# Nanobody substitutions at the interface with UPF0342 protein H9861_02490

The target is UPF0342 protein H9861_02490, from Lactobacillaceae.

Target sequence: MTVNIYDSVNQVASDLPKTQEFMGVQNAFAALKNDAVAFDLYEQFTGLQSKLQNAQAAGQQPAEEDMKQLQELAQKMGNMEAITNLMQAEQSLNQLLNDINSIILKPINDIYEK

Starting nanobody, numbered sequentially along its chain: DVQLVESGGGLVQAGGSLRLSCAASGFDFEIYNMYWGRQAPGKGREWVSGYSALGDAVAYAKSVKGRFTISRDNAKNTLYLQMNNLKPEDTALYYCARPSGLHRFQFYWGQGTQVTVSS

A model of the two together, with the target as the first chain:
């Protein structure tokens, strides 16, 4: 009987939300949402960041005023514990995803090794 | 074209220091979070440190906290990693990374710079 790989992939997707790393991001983001000042700055920053990244993708130059506002928001956000905690939690989840990818890729890489 | 070019690697004795640089081009550097990662031979990639787009928010892997310091210079489009008290287990190819747009978990990577720490 051959393995249906999509059953395994679906199991990984089902288990991922149960990991400490995933719940860490959930908890850090919930804490951010409960800090009204930090969350307001976060939403302004990410909205403006998205606008600027979309403009860049469309071949447009960012407006100088938008870049200035982004810098001011980032400076305010950089001093907030809620933002730092979210960034740390996201880095931990990123590490988990890299570990998963490395595990999946190892059998493929082994084909080409002596 | 998004380009990330790392430099500053080399051979150093345990306890020594190195400062890595990542020259970025082809995008508006200051609007992206930037990261350092590393990959030792025969191992998966490990995230080392991250720096927020325009703030003081930084993150470190537990294994390097207190020894490594990330910094960035938006005027020079350059990311830095100061590595102090290097250990043989820090031997790896070090690369910088930028998120691929709004995706927080997908990245462009540089080619990397080799750091080798001898005992």
């Amino acid at each position: 009987m051959t393995v249906n790989i999509y059953d395994s992939v679906n199991q990984v997707a089902s288990d991922l939300p149960k990991t400490q790393e995933f719940m860490g991001v959930q908890n850090a983001f919930a804490a951010l949402k409960n800090d009204a000042v930090a969350f307001d700055l976060y939403e302004q920053f990410t909205g403006l960041q998205s606008k600027l990244q979309n403009a860049q993708a469309a071949g447009q130059q960012p407006a100088e005023e938008d870049m200035k506002q982004l810098q001011e928001l980032a400076q305010k956000m950089g001093n907030m514990e809620a933002i730092t905690n979210l960034m740390q939690a996201e880095q931990s989840l990123n590490q988990l995803l890299n570990d998963i990818n490395s595990i999946i890729l190892k059998p493929i890489n082994d084909i080409y090794e002596k | 074209d998004v380009q990330l070019v790392e430099s500053g690697g080399g051979l150093v004795q345990a306890g020594g220091s190195l400062r890595l640089s990542c020259a970025a081009s082809g995008f508006d550097f200051e609007i992206y979070n930037m990261y350092w990662g590393r990959q030792a031979p025969g191992k998966g990639r490990e995230w080392v440190s991250g720096y927020s787009a325009l703030g003081d928010a930084v993150a470190y892997a537990k294994s390097v906290k207190g020894r490594f310091t990330i910094s960035r210079d938006n005027a020079k489009n350059t990311l830095y990693l100061q590595m102090n008290n290097l250990k043989p287990e820090d031997t790896a190819l070090y690369y910088c990374a930028r998120p691929s747009g709004l995706h927080r978990f997908q990245f462009y990577w540089g080619q990397g710079t080799q750091v080798t720490v001898s005992s």

Every structure and outcome here is a computed prediction, and none has been tested experimentally.

## Across the binding loops

What does F to S at position 105, in CDR3, do to the starting nanobody?

The candidate is disfavored by the calculation, so the start remains the reference, the best design so far. F105 lies against target L93, N94 and L97, whereas the serine version cannot be placed reliably on the target. A small polar side chain probably cannot replace a ring that covers exposed leucines.

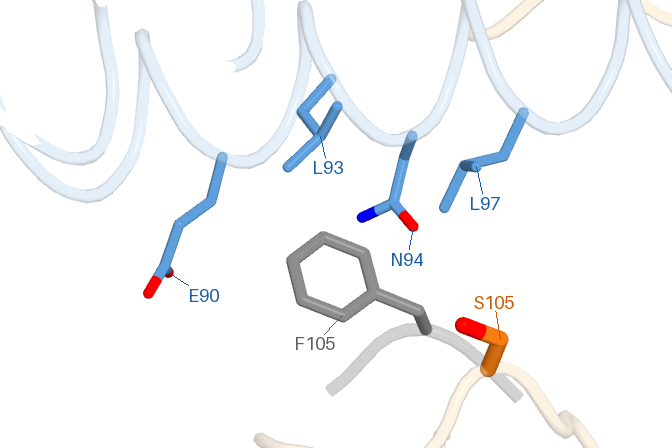
F to S at position 105, overlaid on the earlier pose, with the old side chain gray, the new one orange and target E90, L93, N94 and L97 blue. In every panel, a dashed line is a polar contact in that particular model; the description keeps to bonds found in a majority of the models.

How does L to V at position 54, in CDR2, fare?

The calculation disfavors it. L54 only grazes target A74, yet with valine the model finds no dependable binding arrangement. Shorter reach may matter, though so light a contact hardly explains the result.

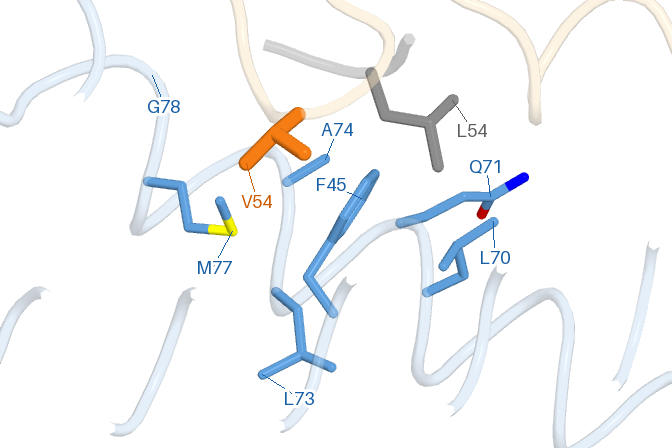
L to V at position 54, overlaid on the earlier pose, with target F45, L70, Q71 and A74.

What about combining D to V at position 28, G to W at position 55 and G to N at position 101, one in each CDR?

This combination is disfavored, and its placement is uncertain. In the reference, D28 rests against target P62, G55 brushes target A74 and G78, and G101 brushes target Q53. Replacing glycines could crowd the interface or restrict the loops, but no single substitution can be blamed.

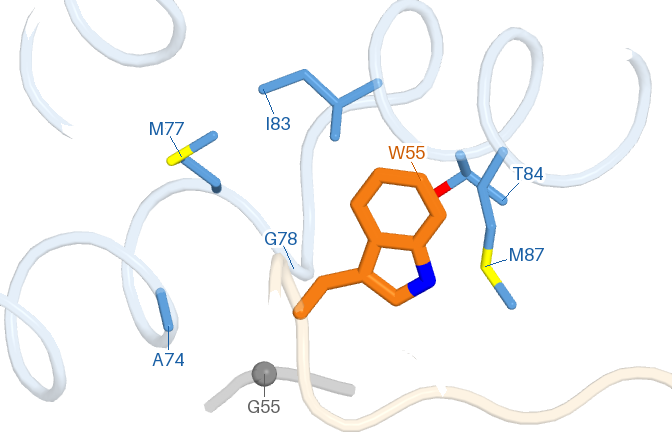
G to W at position 55, with target A74, M77, G78 and I83.

Does V to A at position 58, in CDR2, matter?

Yes, alanine is disfavored, and the start is still the reference. V58 makes only glancing contact with target T84 and M87, which does not explain why the candidate yields no convincing complex.

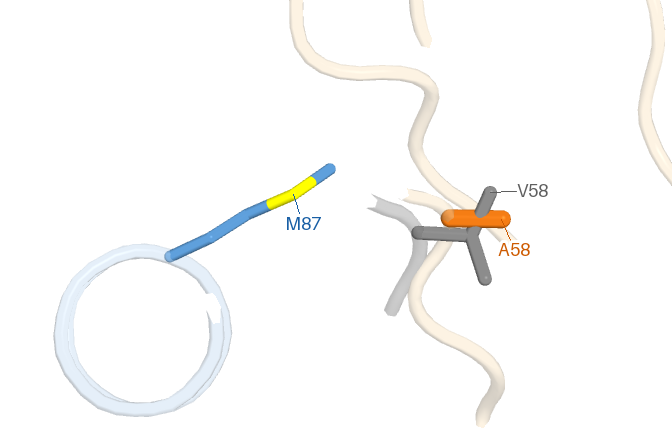
V to A at position 58, with target M87.

## Within CDR3

What follows from R to P at position 104?

Proline is favored by the calculation, and this candidate becomes the reference. R104 forms a hydrogen bond with target Y42 and a salt bridge with target E90. P104 instead sits against E90 and makes a backbone hydrogen bond to target N94, while binder L102 gains contact with target Q49. Proline restricts the backbone, so a loop shape that suits this design may offset the lost charge pairing.

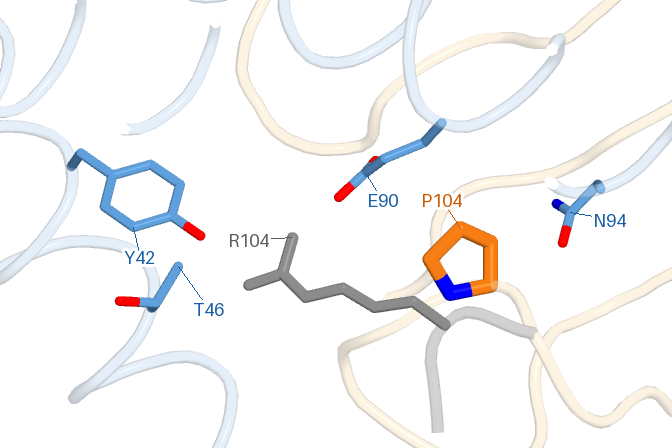
R to P at position 104, with target Y42, T46, E90 and N94.

How does this reference respond to G to L at position 101?

The substitution is strongly disfavored and is dropped. Glycine's faint contact with target Q53 gives way to a complex the model cannot settle. This version of the loop may need glycine's flexibility or small size.

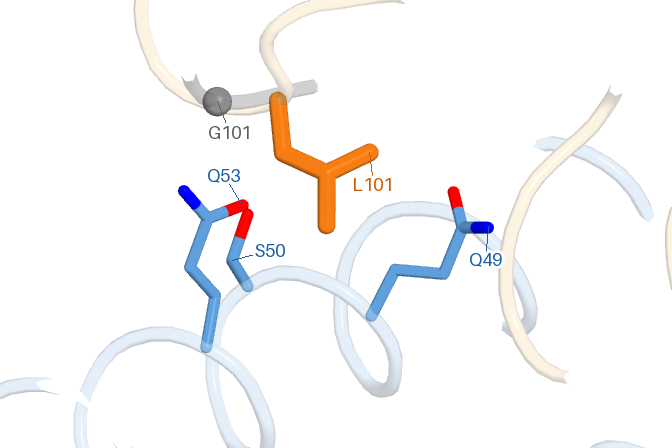
G to L at position 101, with target Q49, S50 and Q53.

## Around CDR1 and CDR2

What happens when E to M at position 30 in CDR1, D to Y at position 56 in CDR2 and G to L at position 101 in CDR3 come together?

The calculation favors the set, and all three join P104 in the new reference. M30 keeps the contact with target M67 but lacks glutamate's hydrogen bond to target Q71. Where D56 skims target G78 and N79, Y56 nestles against target F45, A74, M77 and I83. L101 now leans on target Q53.

Elsewhere, binder L54 and A57 settle against target A74 and M87, respectively, while binder Y35, W47 and L102 lose their respective contacts with target M87, Q91 and Q49. An aromatic ring covering a hydrophobic patch is a plausible source of the gain, but its share is not isolated. The cost of leucine at 101 evidently is either relieved or outweighed in this company.

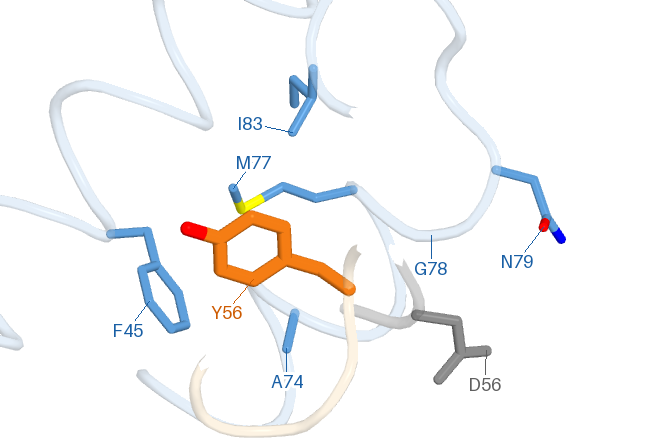
D to Y at position 56, with target F45, A74, M77 and I83.

What is the effect of L to W at position 54?

Tryptophan is disfavored by the calculation. It touches the same target residues as leucine now does, F45, L70, Q71 and A74, but binder M30 loses contact with target M67. With valine also disfavored earlier, the site seems to suit leucine's intermediate size.

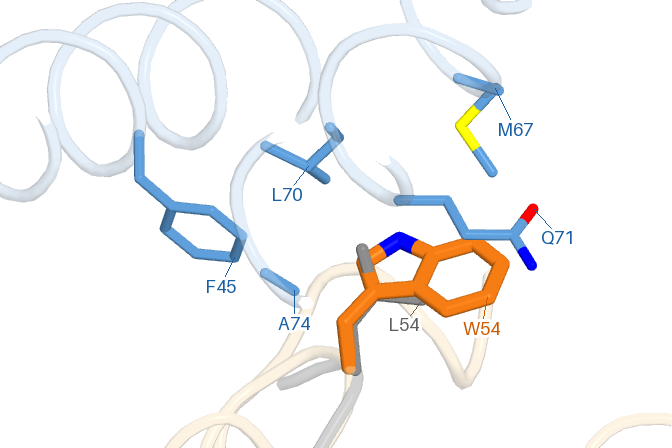
L to W at position 54, with target F45, M67, L70, Q71 and A74.

Does I to L at position 31, in CDR1, change anything?

The calculation has no clear preference, so I31 stays. Both residues make backbone hydrogen bonds to target Q49 and Q53 and lie against target L52 and M67, although leucine gives up packing with target Q53 and L70. The shared contacts may be sufficient.

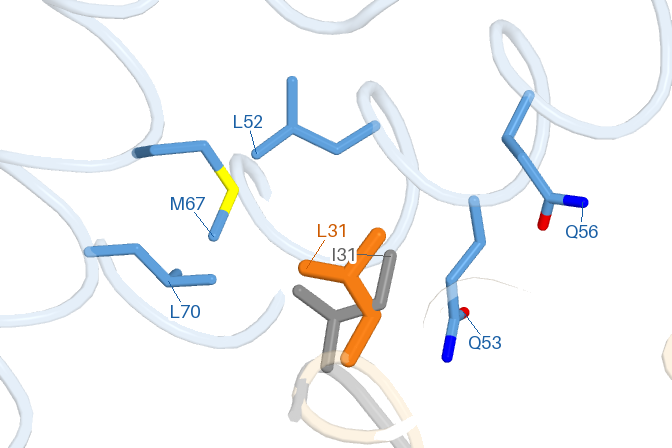
I to L at position 31, with target L52, Q53, M67 and L70.

And V to T at position 58?

The result is essentially unchanged, and valine is retained. Threonine has a similar shape and the same light contact with target T84 and M87. A backbone hydrogen bond between binder V48 and target Q91 disappears without evident cost.

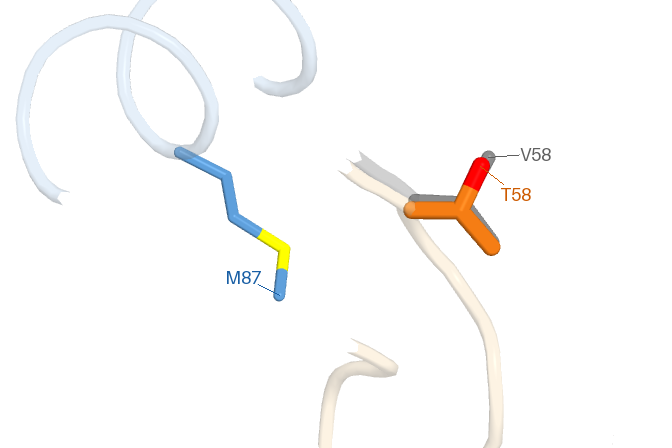
V to T at position 58, with target M87.

How does a candidate with M to E at position 30, Y to F at position 32 and Y to N at position 56 compare?

It is strongly disfavored, with no trustworthy placement on the target. In the reference, M30 meets target M67, Y32 touches target Q53 and hydrogen bonds to target Q56, and Y56 covers the patch around target F45. Small, polar asparagine seems a poor match for that patch, but the effects cannot be separated here.

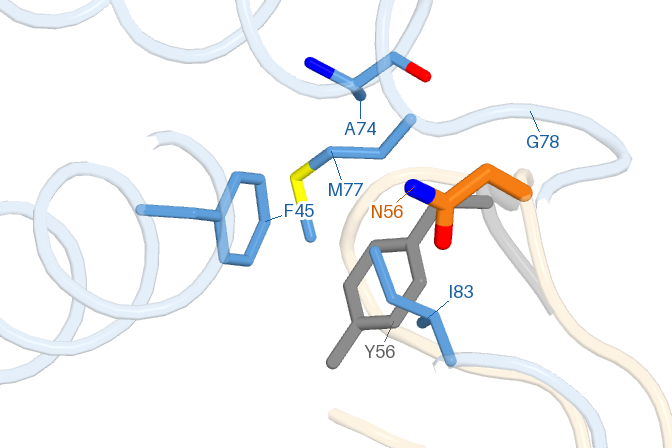
Y to N at position 56, overlaid on the earlier pose, with target F45, A74, M77 and I83.

What does V to R at position 58 bring?

Arginine is neither favored nor disfavored, and the reference stands. Like valine, it scarcely engages target T84 and M87. The position seems to accept varied chemistry, since only alanine, the smallest residue tried, carries a penalty, and that in an earlier design.

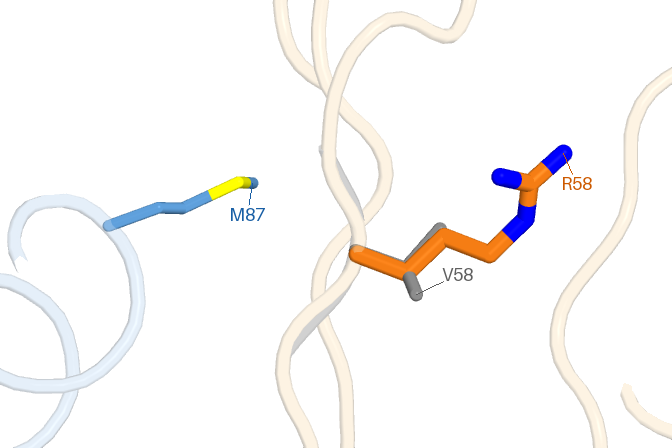
V to R at position 58, with target M87.

## CDR3 and its neighboring loops

Where does P to R at position 104 lead?

Arginine is favored by the calculation, giving a new reference. By this stage P104 has no persistent contact with the target, whereas R104 restores the salt bridge to target E90. Binder W47, F105 and F107 regain contact with target Q91, L93 and N94, respectively, while binder G50 and A59 let go of Q91.

The preference at 104 has thus reversed. The intervening substitutions at 30, 56 and 101 may seat the loop differently, removing proline's earlier advantage.

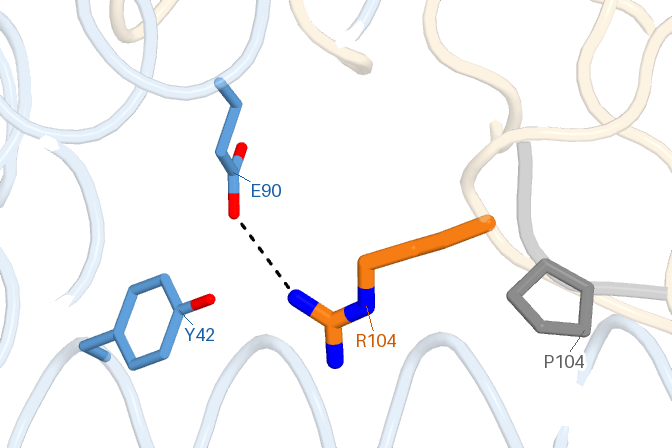
P to R at position 104, with the old binder overlaid on the new pose beside target Y42 and E90.

What comes of Y to S at position 32, L to S at position 54 and F to T at position 107, spanning all three CDRs?

The calculation strongly disfavors this candidate and cannot position it with confidence. The substitutions remove the ring beside target Q53 and Q56, the leucine against target F45, L70, Q71 and A74, and the ring on target N94. Small polar replacements probably leave these surfaces poorly covered, though their individual costs are unknown.

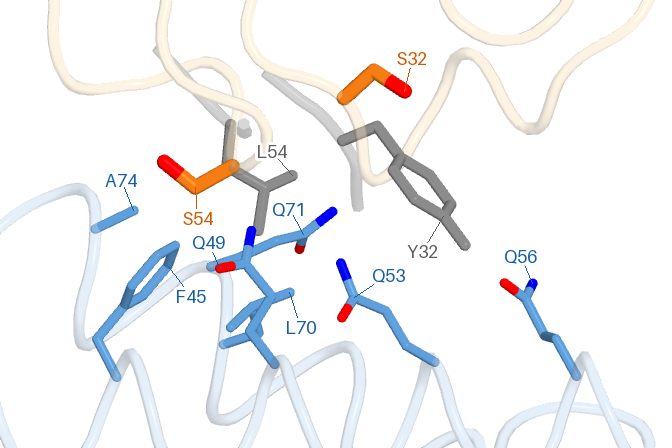
L to S at position 54 and Y to S at position 32, with target F45, Q53, Q56, L70 and A74.

What about Y to F at position 32 alone?

It comes out about level, so Y32 is kept. Phenylalanine still rests on target Q53 but cannot hydrogen bond to target Q56, while framework W47 gains a hydrogen bond to the backbone of target N94. The hydroxyl appears dispensable, suggesting that the earlier combination containing F32 suffers mainly from its other substitutions.

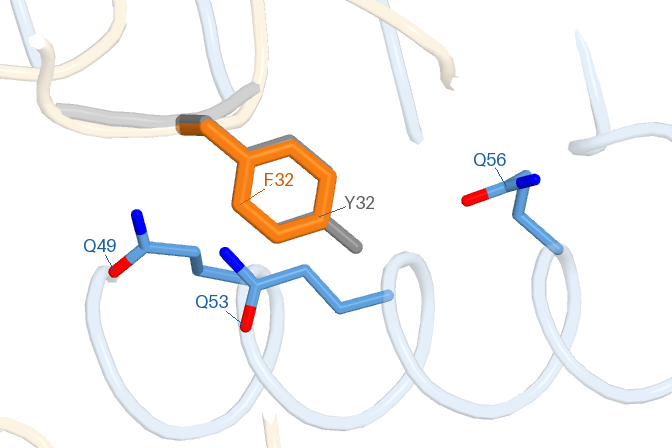
Y to F at position 32, with target Q49, Q53 and Q56.

How is F to N at position 107, in CDR3, received?

Asparagine is strongly disfavored by the calculation. F107 lies against target N94, but N107 holds no lasting contact. Although that target residue is polar, a broad ring seems to suit the site better than another amide, and may also support the loop.

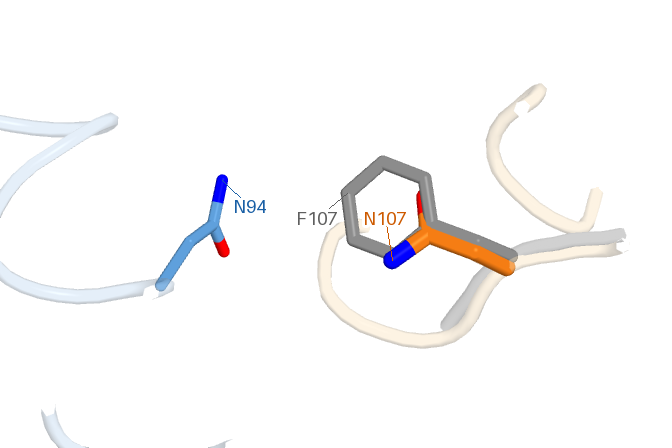
F to N at position 107, with target N94.

## CDR2 beside target M87

What does S to D at position 52 do?

It is strongly disfavored. Aspartate touches target M87 as serine does, but neighboring binder A53 loses contact with target F45. A negative charge is probably costly to bury against this hydrophobic surface.

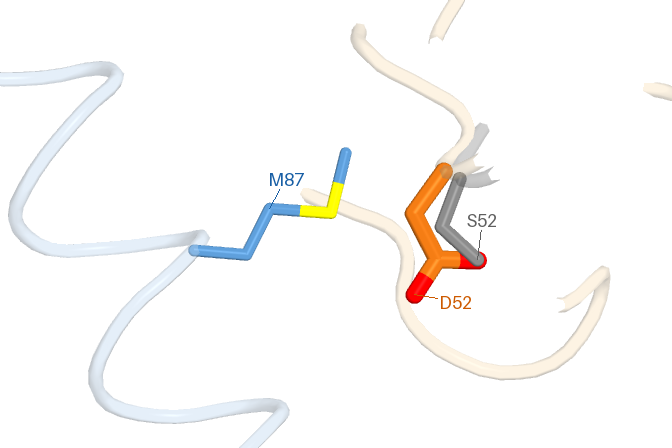
S to D at position 52, with target M87.

And S to M at position 52?

The calculation disfavors methionine too, though less severely. Contact with target M87 persists, but target Q88 loses both its packing with binder A59 and its backbone hydrogen bond with binder Y60. Together, the substitutions at 52 suggest limited room, with charge adding a further penalty.

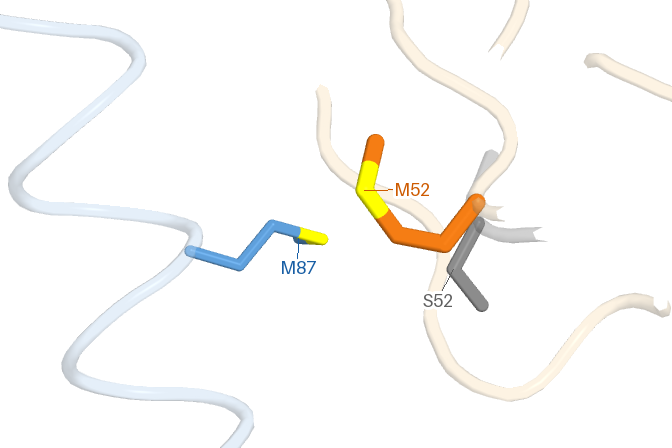
S to M at position 52, with target M87.

## The whole interface

The best design overall is the reference established by restoring R104, and the calculation strongly favors it over the start. It carries E to M at position 30, D to Y at position 56 and G to L at position 101, and its interface is predicted with confidence.

Final nanobody: DVQLVESGGGLVQAGGSLRLSCAASGFDFMIYNMYWGRQAPGKGREWVSGYSALGYAVAYAKSVKGRFTISRDNAKNTLYLQMNNLKPEDTALYYCARPSLLHRFQFYWGQGTQVTVSS

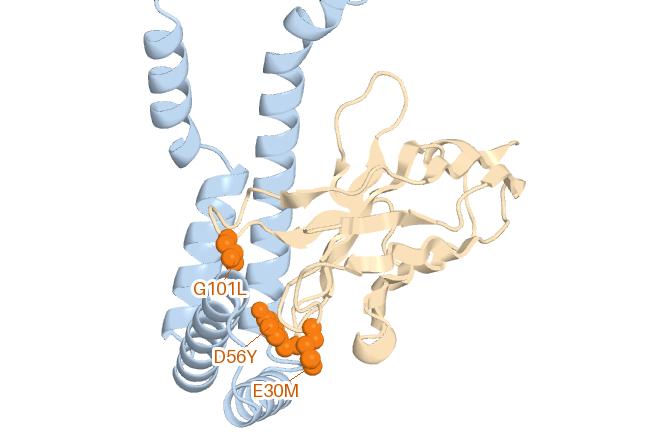
The final complex, with the target pale blue, the binder pale orange and side chains that differ from the start as orange spheres.

What does this target want from a binder?

The predictions favor hydrophobic and aromatic side chains laid across its helices. In CDR2, L54 and Y56 cover the patch around target F45 and A74, with a small, uncharged serine at 52 beside target M87. In CDR3, F105 and F107 cover the stretch around target N94, and R104 pairs with target E90, a choice favored once M30, Y56 and L101 are present.

In CDR1, M30 meets target M67, position 31 accepts isoleucine or leucine, and position 32 accepts tyrosine or phenylalanine. Framework R45 and W47 add backbone hydrogen bonds to target Q95, as Y60 does to target Q88. Binder position 58 tolerates valine, threonine or arginine.

The predictions argue against small polar replacements for the rings at 105 and 107, shrinking or enlarging L54, charge or bulk at 52, and alanine at 58. Choices at 101 and 104 are best judged together with the rest of the sequence.